# Nanobody design against pea Tic22

The target is Tic22 from pea (Pisum sativum), a component of the chloroplast protein import machinery. Its site combines helices, short strands and a loop with exposed backbone.

Target sequence: ATLTPNHVAKSLAGTSVYTVSNSDNEFVLMSDAEGAKSIGLLCFRQEDAEAFLAQVRSRKKEFRGGAKVVPITLDQVYMLKVEGIAFRFLPDPVQIKNALELRAANRGSFDGVPVFQSDLLVVKKKNKRYCPVYFSKEDLEYELSKVSRSSKGVGVSQHIMVGSFEDVLKKMELSEKSSGWEDLVFIPPGKKHSQHMQEVIA

Starting nanobody (VHH): QLQLVESGGGLVQAGGSMRLSCAASGSISGDIMGWHRQAPGKQRELVAAIVNELSIYDDSVKGRFTISRDNTKNTVYLQMNSLKVEDTAVYYCARAASGSDGADYWGQGTQVTVSS

Numbering runs sequentially along each chain, without an antibody scheme. All structures here are predictions, and every outcome is computed from their interfaces rather than measured.

At the start, the binder's CDR1 rests Ile32 against target Gln76 and Met79. CDR2 gathers hydrophobic side chains around target Phe27 and pairs its backbone with target Asn25 and Phe27. Binder framework residues His36 and Leu46 meet target Glu83. Each variant is built on the parent, the best design so far, and compared with it.

## 1. Positions 96 and 97

Swapping alanine 96 to arginine and alanine 97 to glycine in CDR3 leaves predicted affinity about the same. Binder Arg96 forms a salt bridge with target Glu83, which alanine only grazed, but binder Asn52 trades its hydrogen bond to target Gln76 for one to the Pro71 backbone. Gains and losses may cancel, and the parent stays.

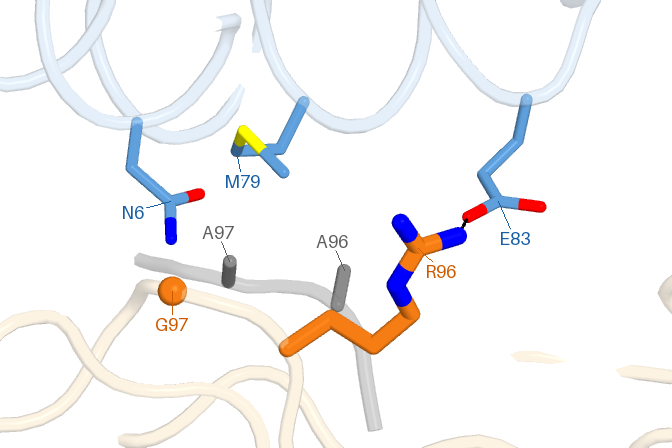
Alanine 96 to arginine and alanine 97 to glycine, with old side chains gray, new ones orange, and target Asn6, Met79 and Glu83 blue. Each close-up shows one of several predicted models, with close polar atoms joined by dashes; the discussion ignores those that don't recur across predictions.

## 2. Positions 51 and 97

With valine 51 to isoleucine in CDR2 and alanine 97 to glutamine in CDR3, the variant scores below the parent. Binder residue 51 keeps target Gln76 but loses Phe27, while binder Ile32 and Asn52 lose their contacts with Gln76. A new salt bridge from binder Asp101 to target Lys10 apparently cannot compensate.

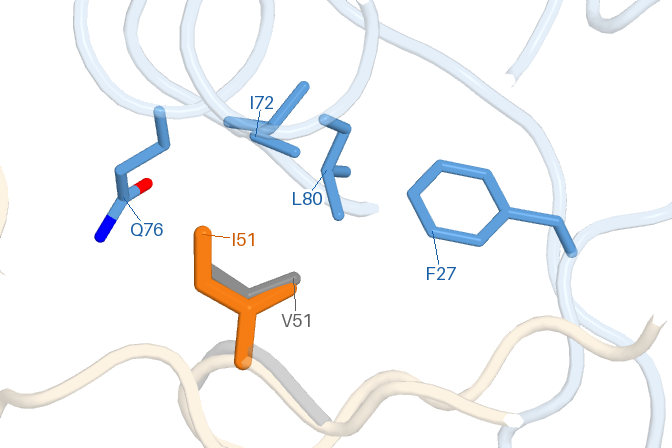
Valine 51 to isoleucine, beside target Phe27, Ile72, Gln76 and Leu80.

## 3. Positions 32 and 55

Isoleucine 32 to valine in CDR1 and serine 55 to glycine in CDR2 make the modelled interaction much stronger. Binder Val32 keeps target Gln76 and Met79 and adds Leu80, and the backbone of binder Gly30 gains a hydrogen bond to Gln76. Binder Gly55 preserves serine's backbone pairing. The shorter valine may let CDR1 settle against the helix, though neither swap is tested alone. This variant becomes the parent.

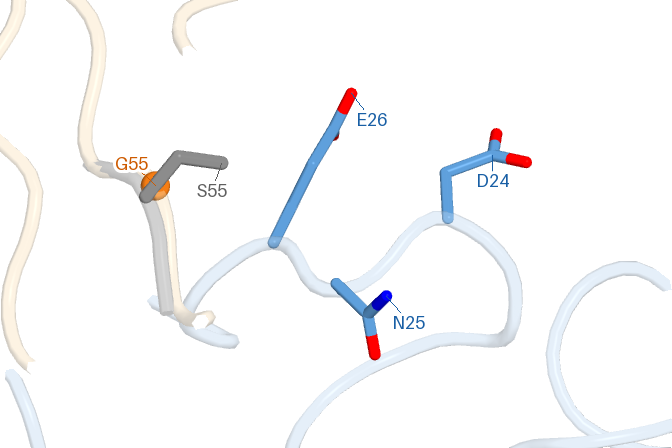
Serine 55 to glycine, beside target Asp24, Asn25 and Glu26.

## 4. Positions 96, 97, 103 and 104

CDR3 takes alanine 96 to arginine, alanine 97 to glycine, alanine 103 to glycine and aspartate 104 to serine, and predicted affinity falls. Binder Arg96 gains a salt bridge to target Glu83 but lacks alanine's packing on Met79, and binder residue 97 loses its backbone bond to Glu83. CDR1 also gives up contacts with target Gln76 and Leu80. Binder positions 103 and 104 make no lasting contact before or after.

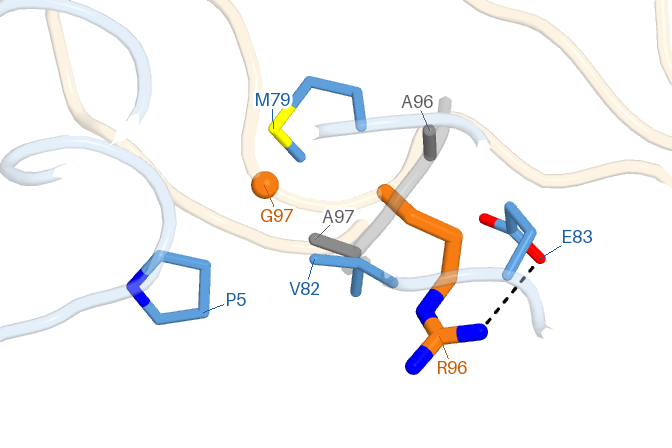
Alanine 96 to arginine and alanine 97 to glycine, near target Pro5, Met79, Val82 and Glu83.

## 5. Positions 102 and 103

Changing glycine 102 to tyrosine and alanine 103 to glycine in CDR3 is predicted to impair binding. Neither position holds onto the target in either design. Elsewhere, backbone bonds from binder Gly30 to target Gln76 and binder Ala97 to target Glu83 disappear while other contacts form, suggesting an indirect effect through loop shape.

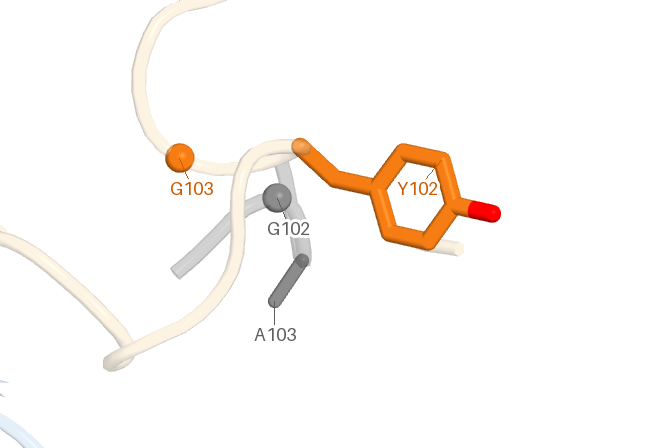
Glycine 102 to tyrosine and alanine 103 to glycine, with no target residue near enough to draw.

## 6. Positions 55 and 96

After glycine 55 to tryptophan in CDR2 and alanine 96 to lysine in CDR3, predicted affinity falls sharply. Binder Trp55 keeps the backbone pairing and adds packing on target Asp24 and Asn25, while binder Lys96 forms a salt bridge with target Glu83. However, binder Val32 loses target Met79 and Leu80, and binder Gly30 loses its hydrogen bond. The added bulk may shift CDR1 away from the helix.

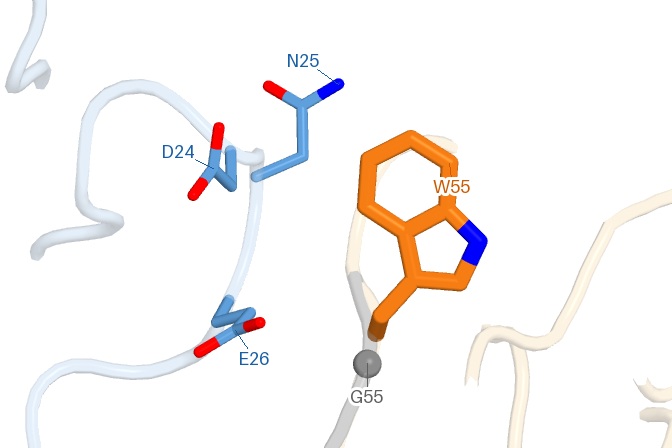
Glycine 55 to tryptophan, beside target Asp24, Asn25 and Glu26.

## 7. Positions 30 and 101

The variant with glycine 30 to serine in CDR1 and aspartate 101 to asparagine in CDR3 scores slightly below the parent. Binder Ser30 retains the backbone bond to target Gln76. Binder Asn101 shifts its packing from target Thr4 to Pro5 and adds a bond to the Asn6 backbone. These contacts do not explain the small decline.

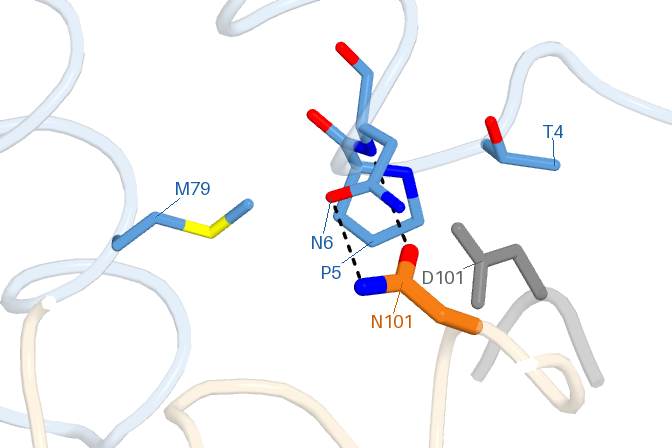
Aspartate 101 to asparagine, near target Thr4, Pro5, Asn6 and Met79.

## 8. Positions 53, 97, 100 and 103

Glutamate 53 to glycine in CDR2 joins alanine 97 to glycine, serine 100 to tyrosine and alanine 103 to asparagine in CDR3. The modelled interaction is essentially unchanged. Binder Tyr100 keeps serine's contact with target Pro5 and adds Val82, and binder Gly97 retains the backbone bond to target Glu83. Binder positions 53 and 103 still have little or no contact, which may explain their tolerance. The swaps are not kept.

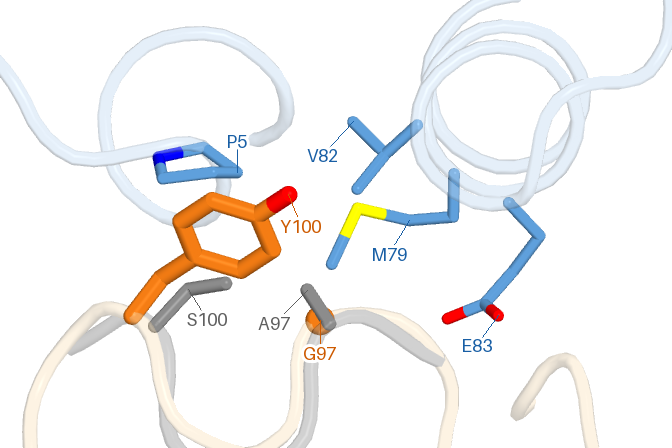
Alanine 97 to glycine and serine 100 to tyrosine, near target Pro5, Met79, Val82 and Glu83.

## 9. Positions 96, 97, 102 and 104

Combining alanine 96 to arginine, alanine 97 to glycine, glycine 102 to tyrosine and aspartate 104 to serine in CDR3 raises predicted affinity slightly. Where glycine had no stable contact, binder Tyr102 lies against target Asn6, Ala9, Lys10 and Met79 and hydrogen-bonds to Asp75, a mixed surface suited to a ring with a hydroxyl. Binder Arg96 adds target Val82 and the Glu83 salt bridge, although binder residue 97 loses its backbone bond.

Variants 4 and 5 contain parts of this set, both alongside glycine 103. The swaps may therefore depend on each other, or on keeping binder Ala103. This variant becomes the parent.

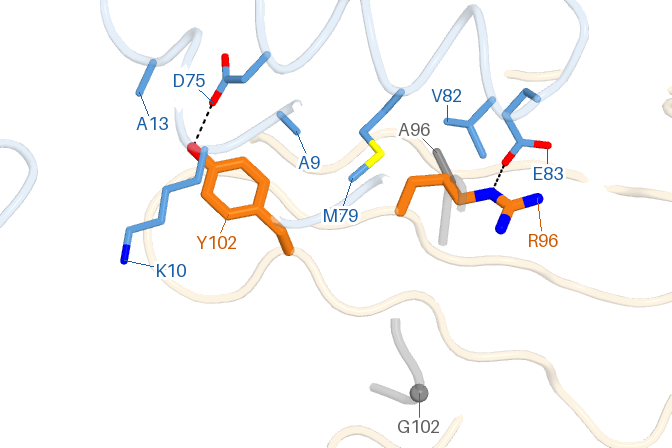
Glycine 102 to tyrosine and alanine 96 to arginine near target Lys10, Asp75, Met79 and Glu83, with the old binder overlaid on the new pose.

## 10. Positions 32, 53, 96 and 102

Valine 32 to isoleucine, glutamate 53 to aspartate, arginine 96 to leucine and tyrosine 102 to glycine, spanning all three CDRs, make binding less likely by the model. Binder Ile32 holds target Gln76 but loses Met79 and Leu80. Binder Leu96 touches target Glu83 without a charge to pair with it, and the tyrosine's contacts vanish. Any of these losses could contribute.

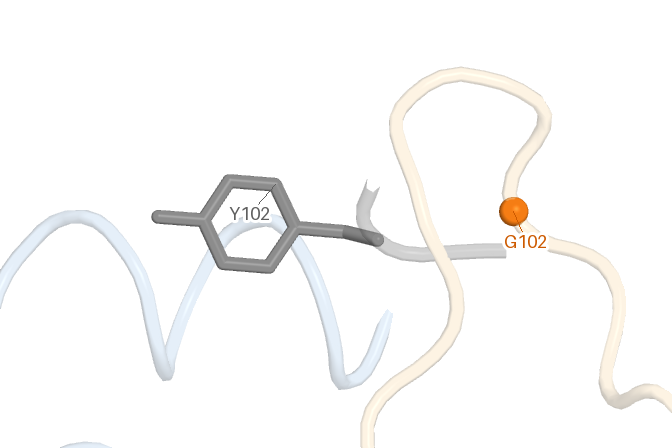
Tyrosine 102 to glycine, with the old binder overlaid on the new pose and no target residue near enough to draw.

## 11. Positions 51, 53, 96 and 102

Valine 51 to isoleucine and glutamate 53 to aspartate in CDR2 accompany arginine 96 to glycine and tyrosine 102 to glycine in CDR3. The modelled interaction gets much weaker. Binder Ile51 adds target Phe27, but the glycines give up the salt bridge to target Glu83, the bond to Asp75 and the surrounding packing. Binder Val32 also loses target Met79. Stripping both CDR3 side chains is a plausible main cause.

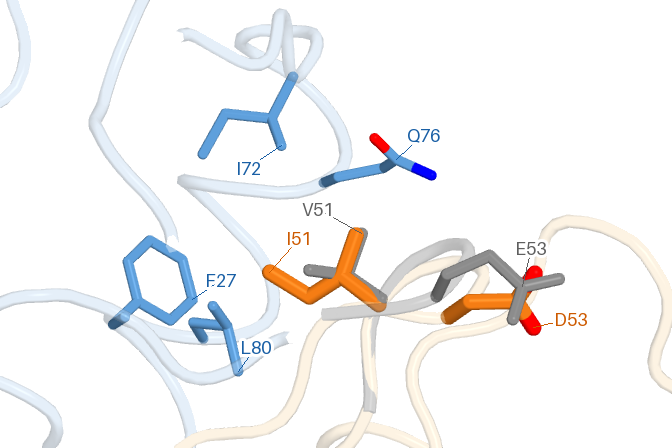
Valine 51 to isoleucine and glutamate 53 to aspartate, with target Phe27, Ile72, Gln76 and Leu80.

## 12. Positions 34, 53, 54 and 55

Glycine 34 to tyrosine in CDR1, with glutamate 53 to glutamine, leucine 54 to arginine and glycine 55 to lysine in CDR2, is predicted to impair binding. Binder Arg54 hydrogen-bonds to target Ser21 and Asn25, but loses leucine's contact with Val70 and sits near Lys68, which may repel it. Binder Tyr34 reaches target Leu80 and Glu83, while binder Val32 loses Met79 and Leu80, possibly through crowding.

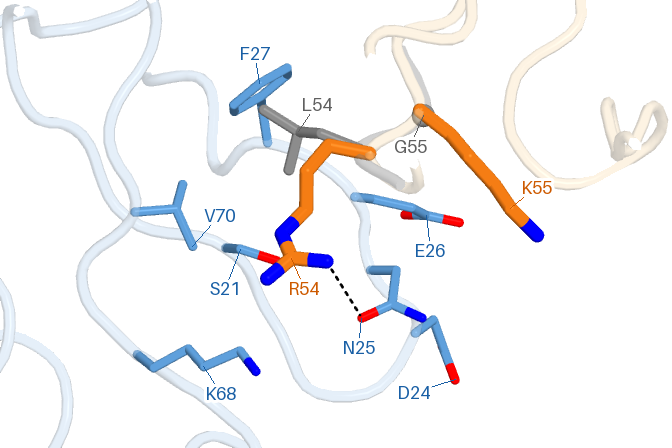
Leucine 54 to arginine and glycine 55 to lysine, near target Ser21, Asn25, Glu26, Phe27, Lys68 and Val70.

## 13. Positions 51, 54, 102 and 103

This variant carries valine 51 to tyrosine and leucine 54 to methionine in CDR2, plus tyrosine 102 to threonine and alanine 103 to serine in CDR3. It scores far below the parent. Binder Met54 keeps leucine's partners, but binder Tyr51 loses target Leu80. Binder Thr102 and Ser103 make backbone bonds to target Asn6, probably a poor substitute for the ring's broad packing. Binder Asn52 also loses its bond to target Gln76.

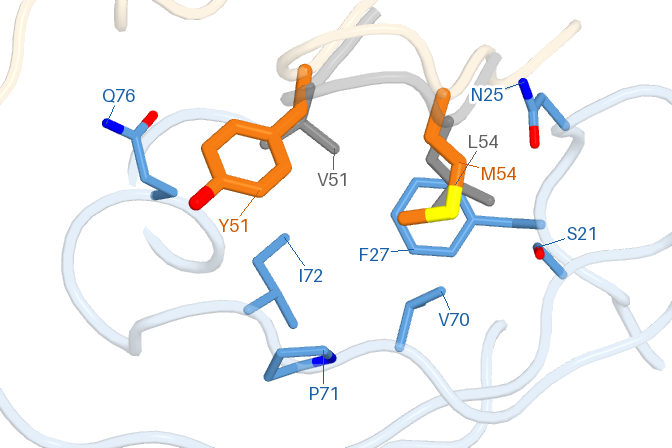
Leucine 54 to methionine and valine 51 to tyrosine, near target Ser21, Phe27, Val70, Ile72 and Gln76.

## 14. Positions 55 and 56

With glycine 55 to serine and isoleucine 56 to threonine in CDR2, predicted affinity rises slightly. Binder Ser55 keeps the backbone pairing and adds a hydrogen bond to the backbone of target Asn25. Binder Thr56 retains target Phe27 and Ile85 but loses Leu80. The new bond may outweigh the lost packing, and both swaps are kept. Serine's return also suggests that valine mattered more in variant 3.

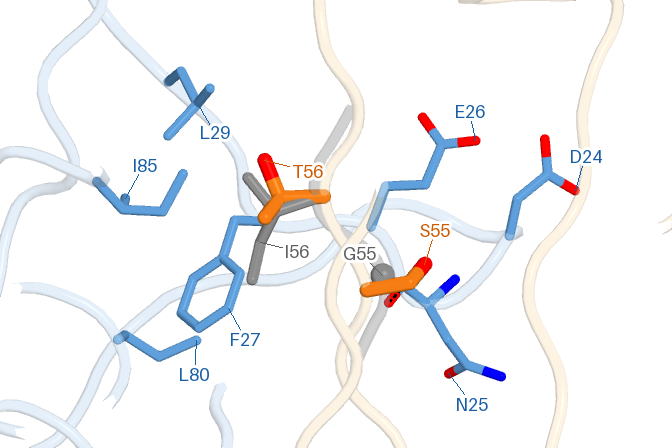
Glycine 55 to serine and isoleucine 56 to threonine, near target Asn25, Phe27, Leu80 and Ile85.

## What this target wants

Variant 14 is the overall best, scoring far above the start with a confidently predicted interface. It differs from the starting binder by Val32, Thr56, Arg96, Gly97, Tyr102 and Ser104.

Final sequence: QLQLVESGGGLVQAGGSMRLSCAASGSISGDVMGWHRQAPGKQRELVAAIVNELSTYDDSVKGRFTISRDNTKNTVYLQMNSLKVEDTAVYYCARRGSGSDYASYWGQGTQVTVSS

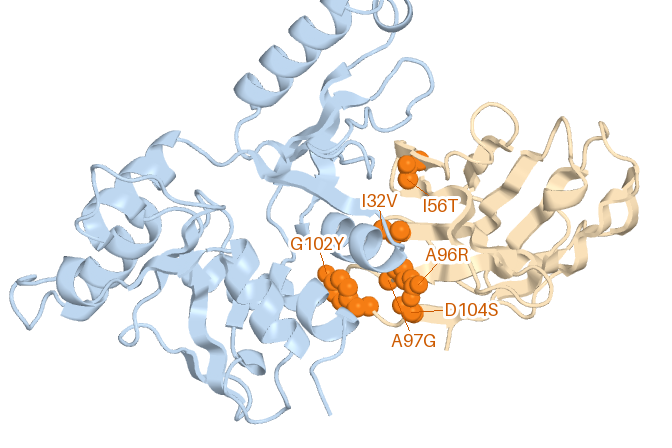
The final complex, with the target pale blue, the binder pale orange and side chains that differ from the start as orange spheres.

The predictions favor compact hydrophobic side chains against the target helix bearing Gln76, Met79 and Leu80. Valines at binder positions 32 and 51 fill this role, supported by hydrogen bonds from binder Gly30 and Asn52. Around target Phe27, they favor a hydrophobic residue at binder position 54, serine or glycine at 55, and threonine or isoleucine at 56. In CDR3, they favor Arg96 and Tyr102 together, facing target Glu83 and Asp75 respectively.

Because the swaps come in groups, single-position preferences remain inferences. The predictions argue against bulk at binder position 55, positive charge near target Lys68, and removal of the seated CDR3 arginine and tyrosine. They also disfavor new contacts that come at the expense of CDR1's fit against the helix.